The target is a mycothiol-dependent maleylpyruvate isomerase metal-binding domain-containing protein from Actinomycetes.

Target sequence, possibly a single domain: MDRSQLWDHIHAERAALASTLAGLDPADWAHDTLCPGWTVHDVAAHVISTPQIGWRQMPGMLARNAGRGYNTMIFREVKRLGARETRESILADFERHATSRHHVPTTTSVEPLIDALLHHQDILRPLGLRHPMAPAAAALAAERVRRLAPLMGTGRLVRSIRLVATDVDWARGSGPAVRGPVQELLMLASGRAPDPELVEGDGLALVPPRPRG

Starting minibinder sequence: DEDEEDLRDRLTEKHGSIMFAAIKKAASNGDAKDLMELFDRFDNGEISLEGLFEILLRKAEAA

The predicted pose of the binder on its target:
């Protein structure tokens, strides 16, 4: 996948997420997501904040989270954003940054794809809604997520199982297999529960009993 | 500029976590103004992307 195709996928998923958000009742913005402690409102604010974080924003953000770990910092910053932003300003930001290629400077351009794909699911699945990921995009995201696994709390899991996609030519790792659509393998590798009706294999026995979500 | 984005991704893949920790430590130690000046020089084109990463890596090694 070349860079232009990557950004096309990111922009398409942002547009789909913006459409989802605009179609929800305002009350649904207070609903829990797959991210513990984050509402739909918080997650929406987070997704569209990342095109707005450049080098100049990093020192202040990191200073106010001094002495805190990465996941605690992200949690605190997302709650801070959610408290400051309205539903209307978040939706306006999705429009304003629809085609932005800007991303947090210490991340690769794949991280915005991961954020868009996963956080869309974090909103949809608790609401009983569905939006399939494009398999090529989900495979690229899954590749990067495996490298980020220690930050996601899945380092041991990712080293212990073989992930085998059924809808795209993608397989990674070694050990007992988990088979399913690559989007569900991405959910699993990121510490989220996959749809149990869509995944199978002996590797499922190695999944920790308390996955995200 | 796709060449610049490719370079950033390669540098971040190789050095990103070390640079993040170095920026965090410098900002926590009251060096936030020095970092802002560095980033302004980068935004103004006074420092290349590779030069910025080298300076940040040096800060990481000194910490």
């Amino acid at each position: 996948m070349d860079r232009s195709q990557l950004w096309d996928h990111i922009h398409a998923e942002r547009a789909a997420l913006a459409s989802t958000l605009a179609g929800l009742d305002p009350a649904d913005w207070a609903h829990d997501t797959l991210c513990p402690g984050w509402t739909v409102h918080d997650v929406a604010a987070h997704v569209i904040s990342t095109p707005q974080i450049g080098w100049r924003q990093m020192p202040g953000m990191l200073a106010r989270n001094a002495g805190r770990g990465y996941n605690t910092m992200i949690f605190r910053e997302v709650k801070r954003l959610g408290a400051r932003e309205t539903r209307e300003s978040i939706l306006a930001d999705f429009e304003r940054h629809a085609t932005s290629r800007h991303h947090v400077p210490t991340t690769t351009s794949v991280e915005p794809l991961i954020d868009a794909l996963l956080h869309h699911q974090d909103i949809l699945r608790p609401l009983g809604l569905r939006h399939p990921m494009a398999p090529a995009a989900a495979a690229l995201a899954a590749e990067r997520v495996r490298r980020l696994a220690p930050l996601m709390g899945t380092g041991r899991l990712v080293r212990s199982i073989r992930l085998v996609a059924t809808d795209v030519d993608w397989a990674r790792g070694s050990g007992p297999a988990v088979r399913g659509p690559v989007q569900e393998l991405l959910m699993l590798a990121s510490g989220r529960a996959p749809d149990p009706e869509l995944v199978e294999g002996d590797g499922l026995a190695l999944v920790p009993p308390r996955p995200r979500g | 500029d796709e060449d610049e984005e490719d370079l950033r991704d390669r540098l971040t893949e190789k050095h990103g976590s070390i640079m993040f920790a170095a920026i965090k430590k410098a900002a926590s130690n009251g060096d936030a103004k020095d970092l802002m000046e560095l980033f302004d020089r980068f935004d103004n084109g006074e420092i290349s992307l590779e030069g910025l990463f080298e300076i940040l890596l040096r800060k990481a090694e000194a910490a």

Every structure and binding outcome here is computed, and none has been measured.

## Variant 1

The variant combining alanine 27 to arginine and phenylalanine 42 to serine is predicted to bind far more weakly than the baseline, here the starting design. Binder Ala27 originally rests against target Pro59 and Ala63, and binder Phe42 against target Trp55. The variant cannot be placed reliably on the target. A bulky charge in a nonpolar patch and the loss of an aromatic ring are both plausible causes, and neither mutation is kept.

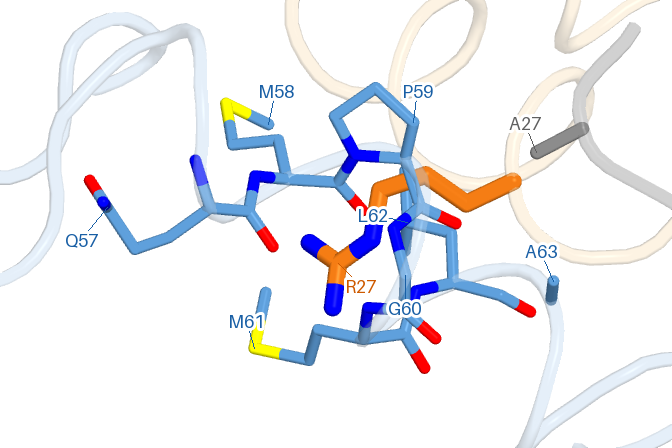
Alanine 27 to arginine, overlaid on the earlier pose near target Pro59 and Ala63, with the old side chain gray, the new one orange and target residues blue. Throughout, dashed lines are the polar contacts of just the one model drawn; the description keeps to bonds found in a majority of the models.

## Variant 2

If leucine 35 to valine is engineered into the binder, the target is predicted to find it a looser partner. Leu35, in the binder's second helix, lies against target Pro59, and with valine the binding geometry becomes uncertain. The shorter side chain may fail to reach the proline, so leucine stays.

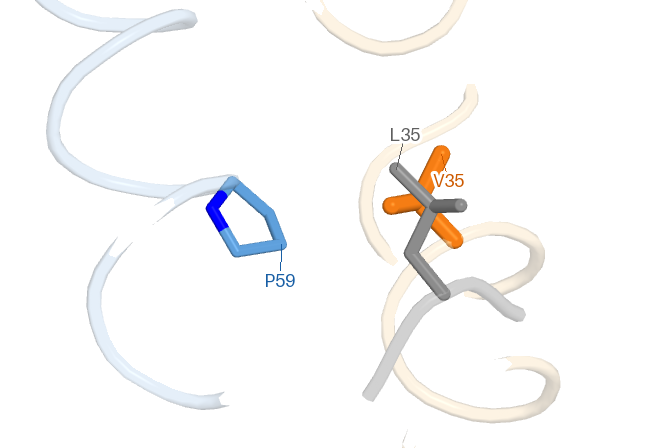
Leucine 35 to valine beside target Pro59.

## Variant 3

With alanine 32 to glutamate and phenylalanine 42 to tyrosine, the binder is predicted to grip the target better. Binder Ala32 only grazes target Pro59, whereas the longer glutamate lies against both Pro59 and Ala63. Binder Tyr42 preserves the aromatic contact with target Trp55, and binder Met19 gains contact with target Thr106. The individual contributions cannot be separated, and both mutations enter the baseline.

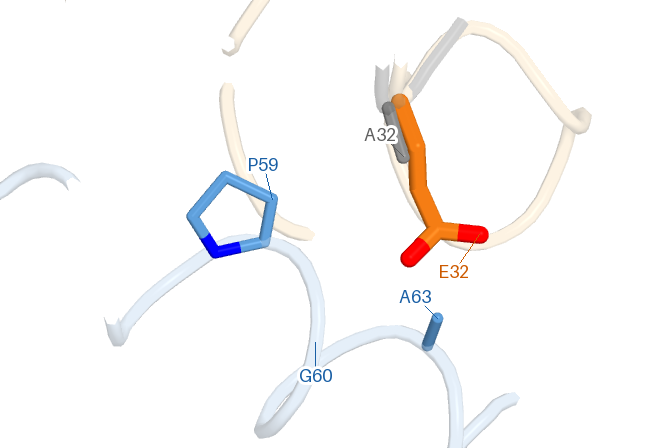
Alanine 32 to glutamate near target Pro59, Gly60 and Ala63.

## Variant 4

The variant with glycine 16 to histidine and alanine 27 to leucine is expected to bind more weakly than the baseline. Binder His16 adds a hydrogen bond to the backbone of target Thr106, and Leu27 meets the same target residues as alanine did: Pro59, Leu62 and Ala63. However, binder Glu5 loses its salt bridge to target Arg3, and binder Thr12 and Met19 lose contact with target Thr108 and Thr106, respectively. The added bulk may shift the first helix, and both mutations are dropped.

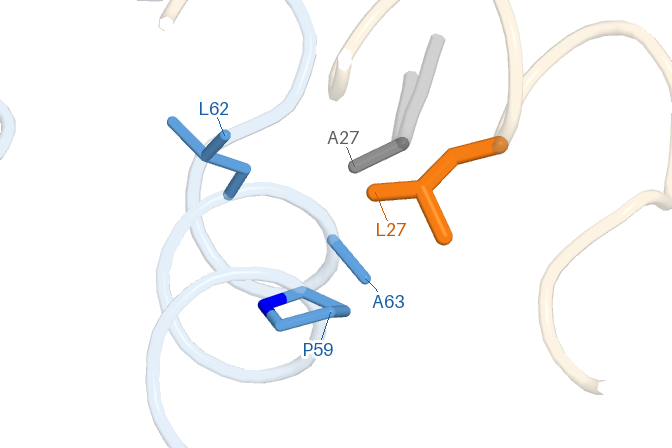
Alanine 27 to leucine among target Pro59, Leu62 and Ala63.

## Variant 5

If aspartate 9 to lysine and threonine 12 to valine are introduced, the target is predicted to find the binder a much looser partner. Binder Asp9 forms a salt bridge with target Arg3 and hydrogen bonds with the side chain and backbone of target Ser109, while binder Thr12 lies along target Thr106 to Thr108. No dependable complex emerges for the variant. Reversing the charge beside Arg3 is a likely cause, although it is not tested alone. The baseline stands.

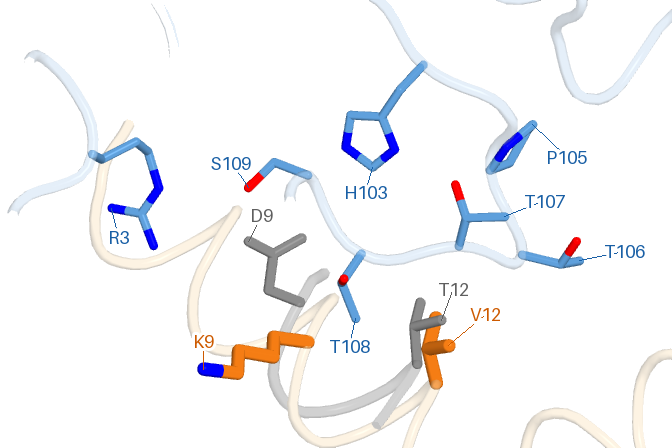
Aspartate 9 to lysine and threonine 12 to valine near target Arg3 and Thr106 to Ser109.

## Variant 6

With alanine 27 to valine, the modelled binder grips the target better. Valine touches the same target residues, Pro59, Leu62 and Ala63, while binder Met19 loses contact with target Trp55 and Thr106. A modest increase in volume probably fills this nonpolar patch more snugly, without the bulk of leucine or arginine. Val27 is carried forward.

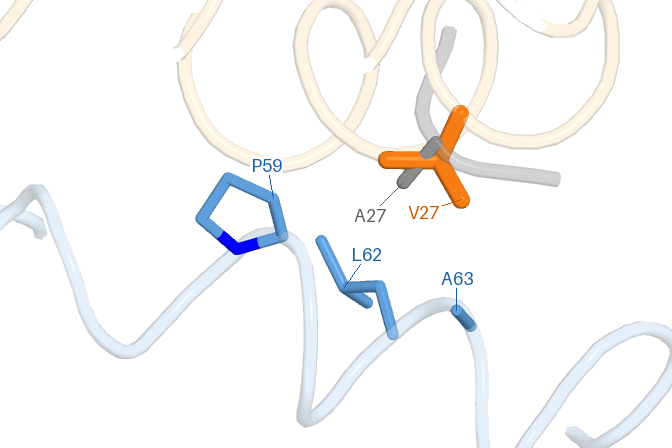
Alanine 27 to valine against target Pro59, Leu62 and Ala63.

## Variant 7

The variant with arginine 8 to histidine and threonine 12 to alanine is predicted to bind more strongly than the baseline. Binder Arg8 touches target His103, whereas His8 rests on target Pro105 and hydrogen bonds to its backbone. Binder Ala12 gives up target Thr106 but keeps Thr107 and Thr108, and binder Glu5 gains a backbone hydrogen bond to target Arg3. The smaller side chains may let the helix settle against this target loop. Both join the baseline.

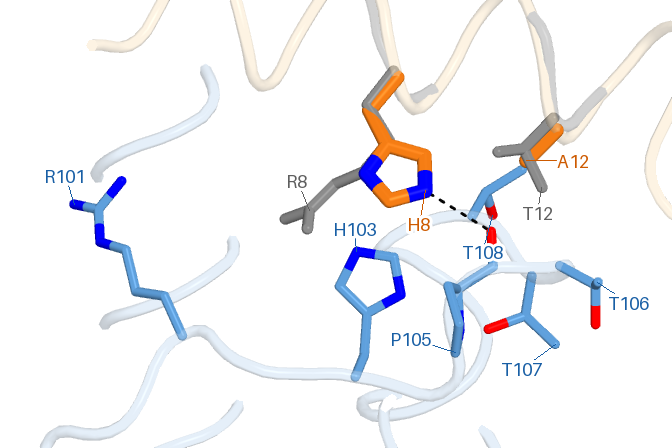
Arginine 8 to histidine and threonine 12 to alanine along target His103 and Pro105 to Thr108.

## Variant 8

If aspartate 6 to serine and phenylalanine 20 to isoleucine are built in, the target is expected to find the binder an essentially unchanged partner. At binder position 6, a hydrogen bond replaces the salt bridge to target Arg3. Binder Phe20 reaches target Met58, Leu62, Tyr70 and Met73, while isoleucine touches only Leu62 and Thr106. The contacts do not explain why these losses cost so little. Neither mutation is adopted.

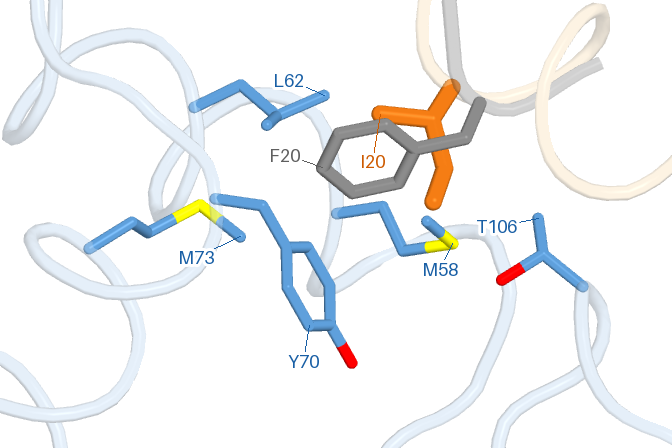
Phenylalanine 20 to isoleucine near target Met58, Leu62, Tyr70, Met73 and Thr106.

## Variant 9

With glutamate 2 to aspartate, the binder's predicted grip is about the same. The residue stays against target Arg3 and adds a salt bridge to target Arg101. An ion pair at the end of a helix may be too exposed to water to contribute much. Glu2 remains.

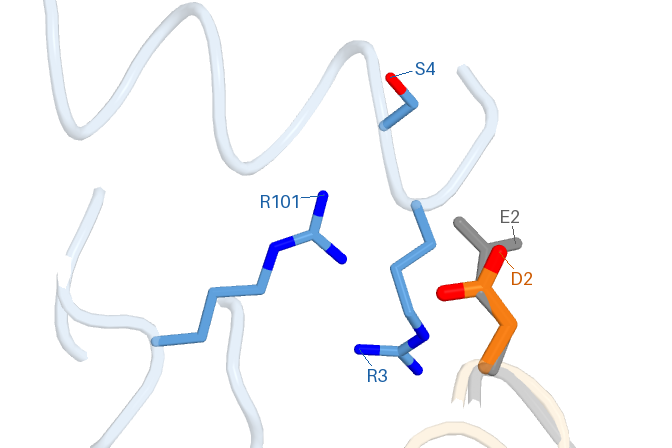
Glutamate 2 to aspartate near target Arg3, Ser4 and Arg101.

## Variant 10

The variant with phenylalanine 20 to valine and aspartate 40 to glutamate is expected to bind on par with the baseline. Like isoleucine, binder Val20 touches only target Leu62 and Thr106. Binder Glu40 contacts target Arg56 without the salt bridge that aspartate makes. Position 20 thus appears to tolerate smaller hydrophobic residues, but the baseline is unchanged.

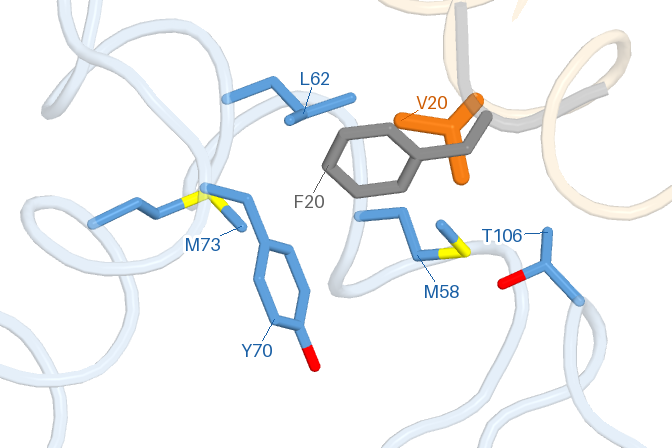
Phenylalanine 20 to valine near target Met58, Leu62, Tyr70, Met73 and Thr106.

## Variant 11

If alanine 12 to lysine and glutamate 32 to threonine are introduced, the target is predicted to find the binder a far looser partner. Binder Lys12 trades target Thr108 for Pro105, and binder His8 loses its hydrogen bond to that proline. Binder Glu5 also loses its salt bridge and backbone hydrogen bond to target Arg3. Binder Thr32, like the glutamate in this baseline, only brushes target Pro59. Lysine may crowd the loop, though the pairing leaves this uncertain. Both are discarded.

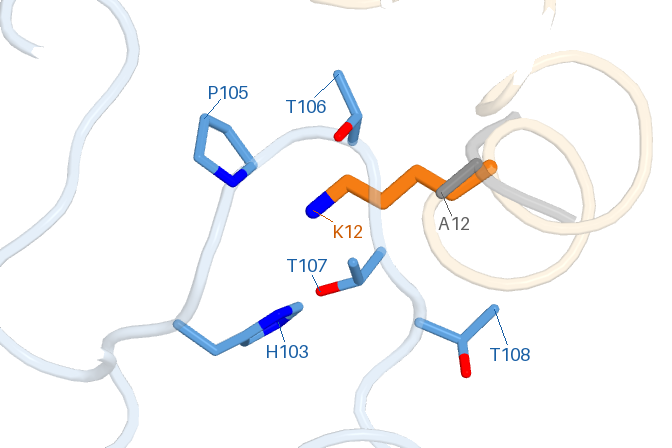
Alanine 12 to lysine beside target Pro105 to Thr108.

## Variant 12

With aspartate 9 to glutamate and methionine 19 to arginine, the binder is predicted to grip much worse, and its position on the target is unresolved. Glutamate keeps the charge of binder Asp9 but may be too long for its bonds to target Arg3 and Ser109. Arginine adds a charge where binder Met19 lightly touches target Thr106. Either could be responsible, and neither is kept.

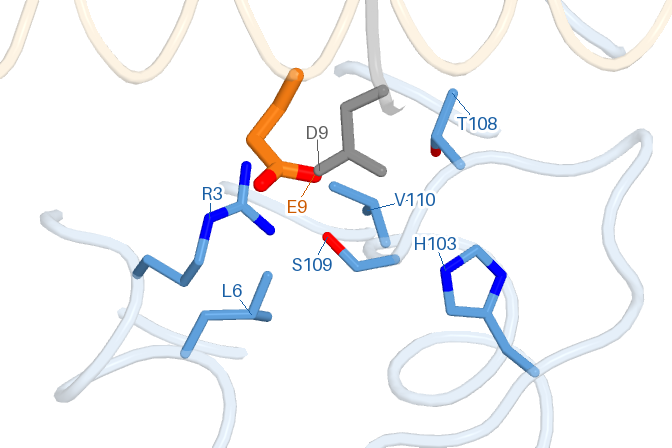
Aspartate 9 to glutamate, overlaid on the earlier pose near target Arg3, Thr108 and Ser109.

## Variant 13

The variant with glutamate 5 to valine and glutamate 32 to lysine is expected to bind more weakly than the baseline. Binder Val5 still touches target Arg3 but loses the backbone hydrogen bond and the salt bridges to Arg3 and Arg101. Binder Lys32 lies against target Pro59. Removing negative charge plausibly suits this arginine-rich surface poorly, and both glutamates stay.

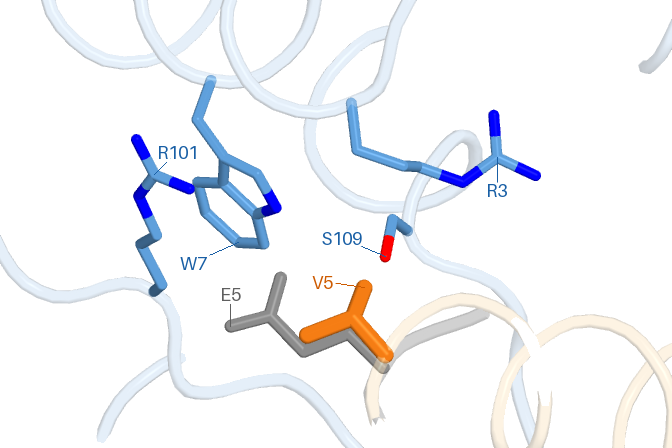
Glutamate 5 to valine near target Arg3 and Arg101.

## Variant 14

If glutamate 5 to alanine and histidine 8 to phenylalanine are built in, the target is expected to find the binder a much looser partner. Binder Ala5 keeps the backbone hydrogen bond to target Arg3 but cannot form salt bridges. Binder Phe8 touches target His103 and Pro105, yet its ring cannot donate histidine's hydrogen bond. A new salt bridge from binder Glu2 to target Arg3 apparently fails to offset these polar losses. The baseline stands.

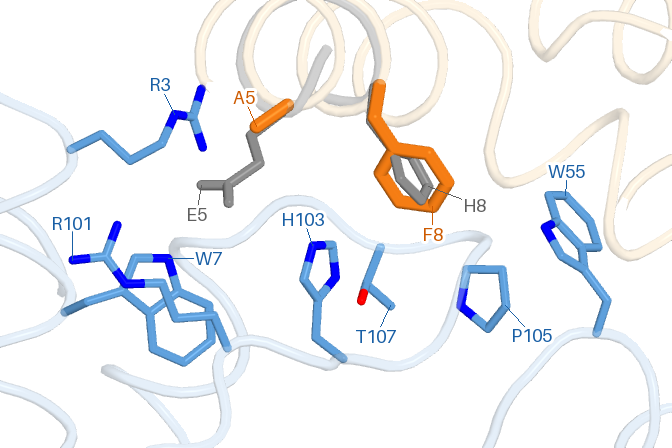
Glutamate 5 to alanine and histidine 8 to phenylalanine near target Arg3, Arg101, His103 and Pro105.

## Variant 15

With glycine 16 to serine and glutamate 32 to aspartate, the modelled binder grips far worse. Binder Ser16, like glycine, only skims target Thr106. The shorter Asp32 loses the binder's light contact with target Pro59, Gly60 and Ala63. These small differences do not account for so large a decline. Neither mutation is retained.

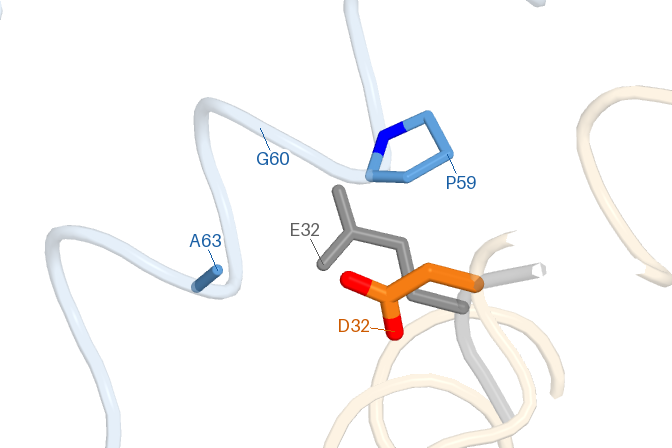
Glutamate 32 to aspartate near target Pro59, Gly60 and Ala63.

## Variant 16

The methionine 19 to threonine variant is predicted to bind more strongly than the baseline. Where methionine only grazes target Thr106, threonine sits against both Thr106 and Trp55. Neighboring binder Phe20 also gains contact with Thr106, although binder Glu5 loses its backbone hydrogen bond to target Arg3. A compact, branched side chain may fit here better than a long, flexible one. Thr19 enters the baseline.

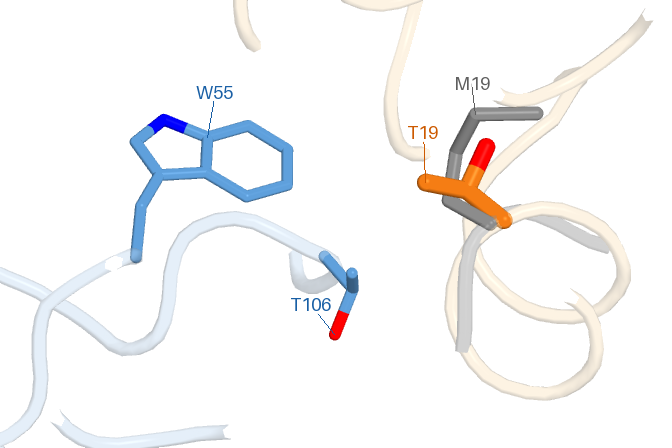
Methionine 19 to threonine beside target Trp55 and Thr106.

## Variant 17

If glycine 16 to alanine and glutamate 32 to isoleucine are introduced, the target is predicted to find the binder a far looser partner. Binder Ala16 presses against target Thr106, while Ile32 touches target Pro59 more lightly than glutamate does. Binder Lys24 loses its contact with target Leu62 and its hydrogen bond to the backbone of target Arg68. Even a methyl group at position 16 may displace the helix, but the isoleucine could also be responsible. Both are dropped.

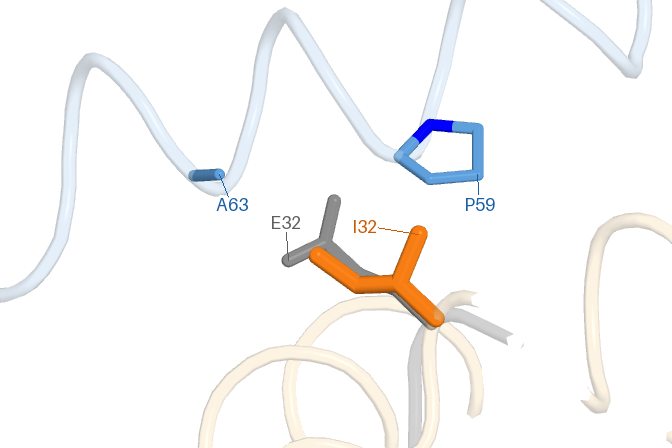
Glutamate 32 to isoleucine near target Pro59 and Ala63.

## Final design and target preferences

The best design is variant 16, which carries His8, Ala12, Thr19, Val27, Glu32 and Tyr42. It has a confidently modelled interface and is predicted to bind far better than the starting design.

Final sequence: DEDEEDLHDRLAEKHGSITFAAIKKAVSNGDEKDLMELFDRYDNGEISLEGLFEILLRKAEAA

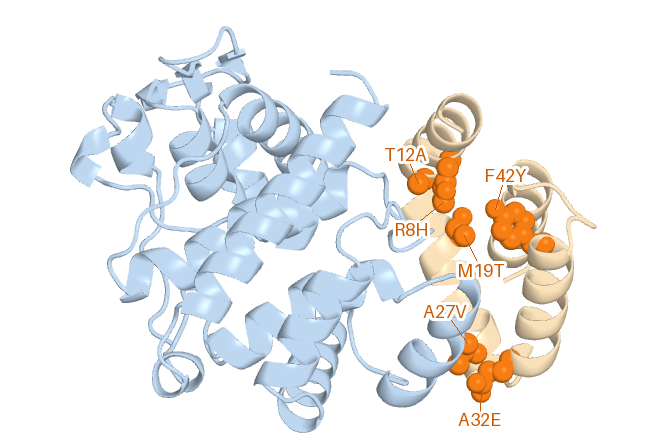
The final complex, with the target pale blue, the binder pale orange and side chains that differ from the start as orange spheres.

The predictions favor an acidic start to the binder's first helix, with Glu5 and Asp9 facing target Arg3, Arg101 and Ser109. Along the target loop from Pro105 to Thr108, they favor a hydrogen-bonding histidine at binder position 8 and minimal bulk at 12 and 16. Every variant replacing Glu5, Asp9, Gly16 or Glu32 fares worse, although each also carries a second mutation.

The nonpolar target surface around Trp55, Pro59 and Leu62 appears to reward well-matched size. Single mutations support threonine at binder position 19, valine at 27 and leucine at 35. Binder Ile23, Met36, Phe39, Leu52, Phe53 and Leu56 also cover this surface but are untested, and position 42 is best left aromatic. Position 20 tolerates smaller hydrophobic residues, and the salt bridges at 2, 6 and 40 seem to matter little. The predictions argue against long, positively charged side chains at 9, 12, 19 and 27, and against added bulk that gains a local contact while disturbing others.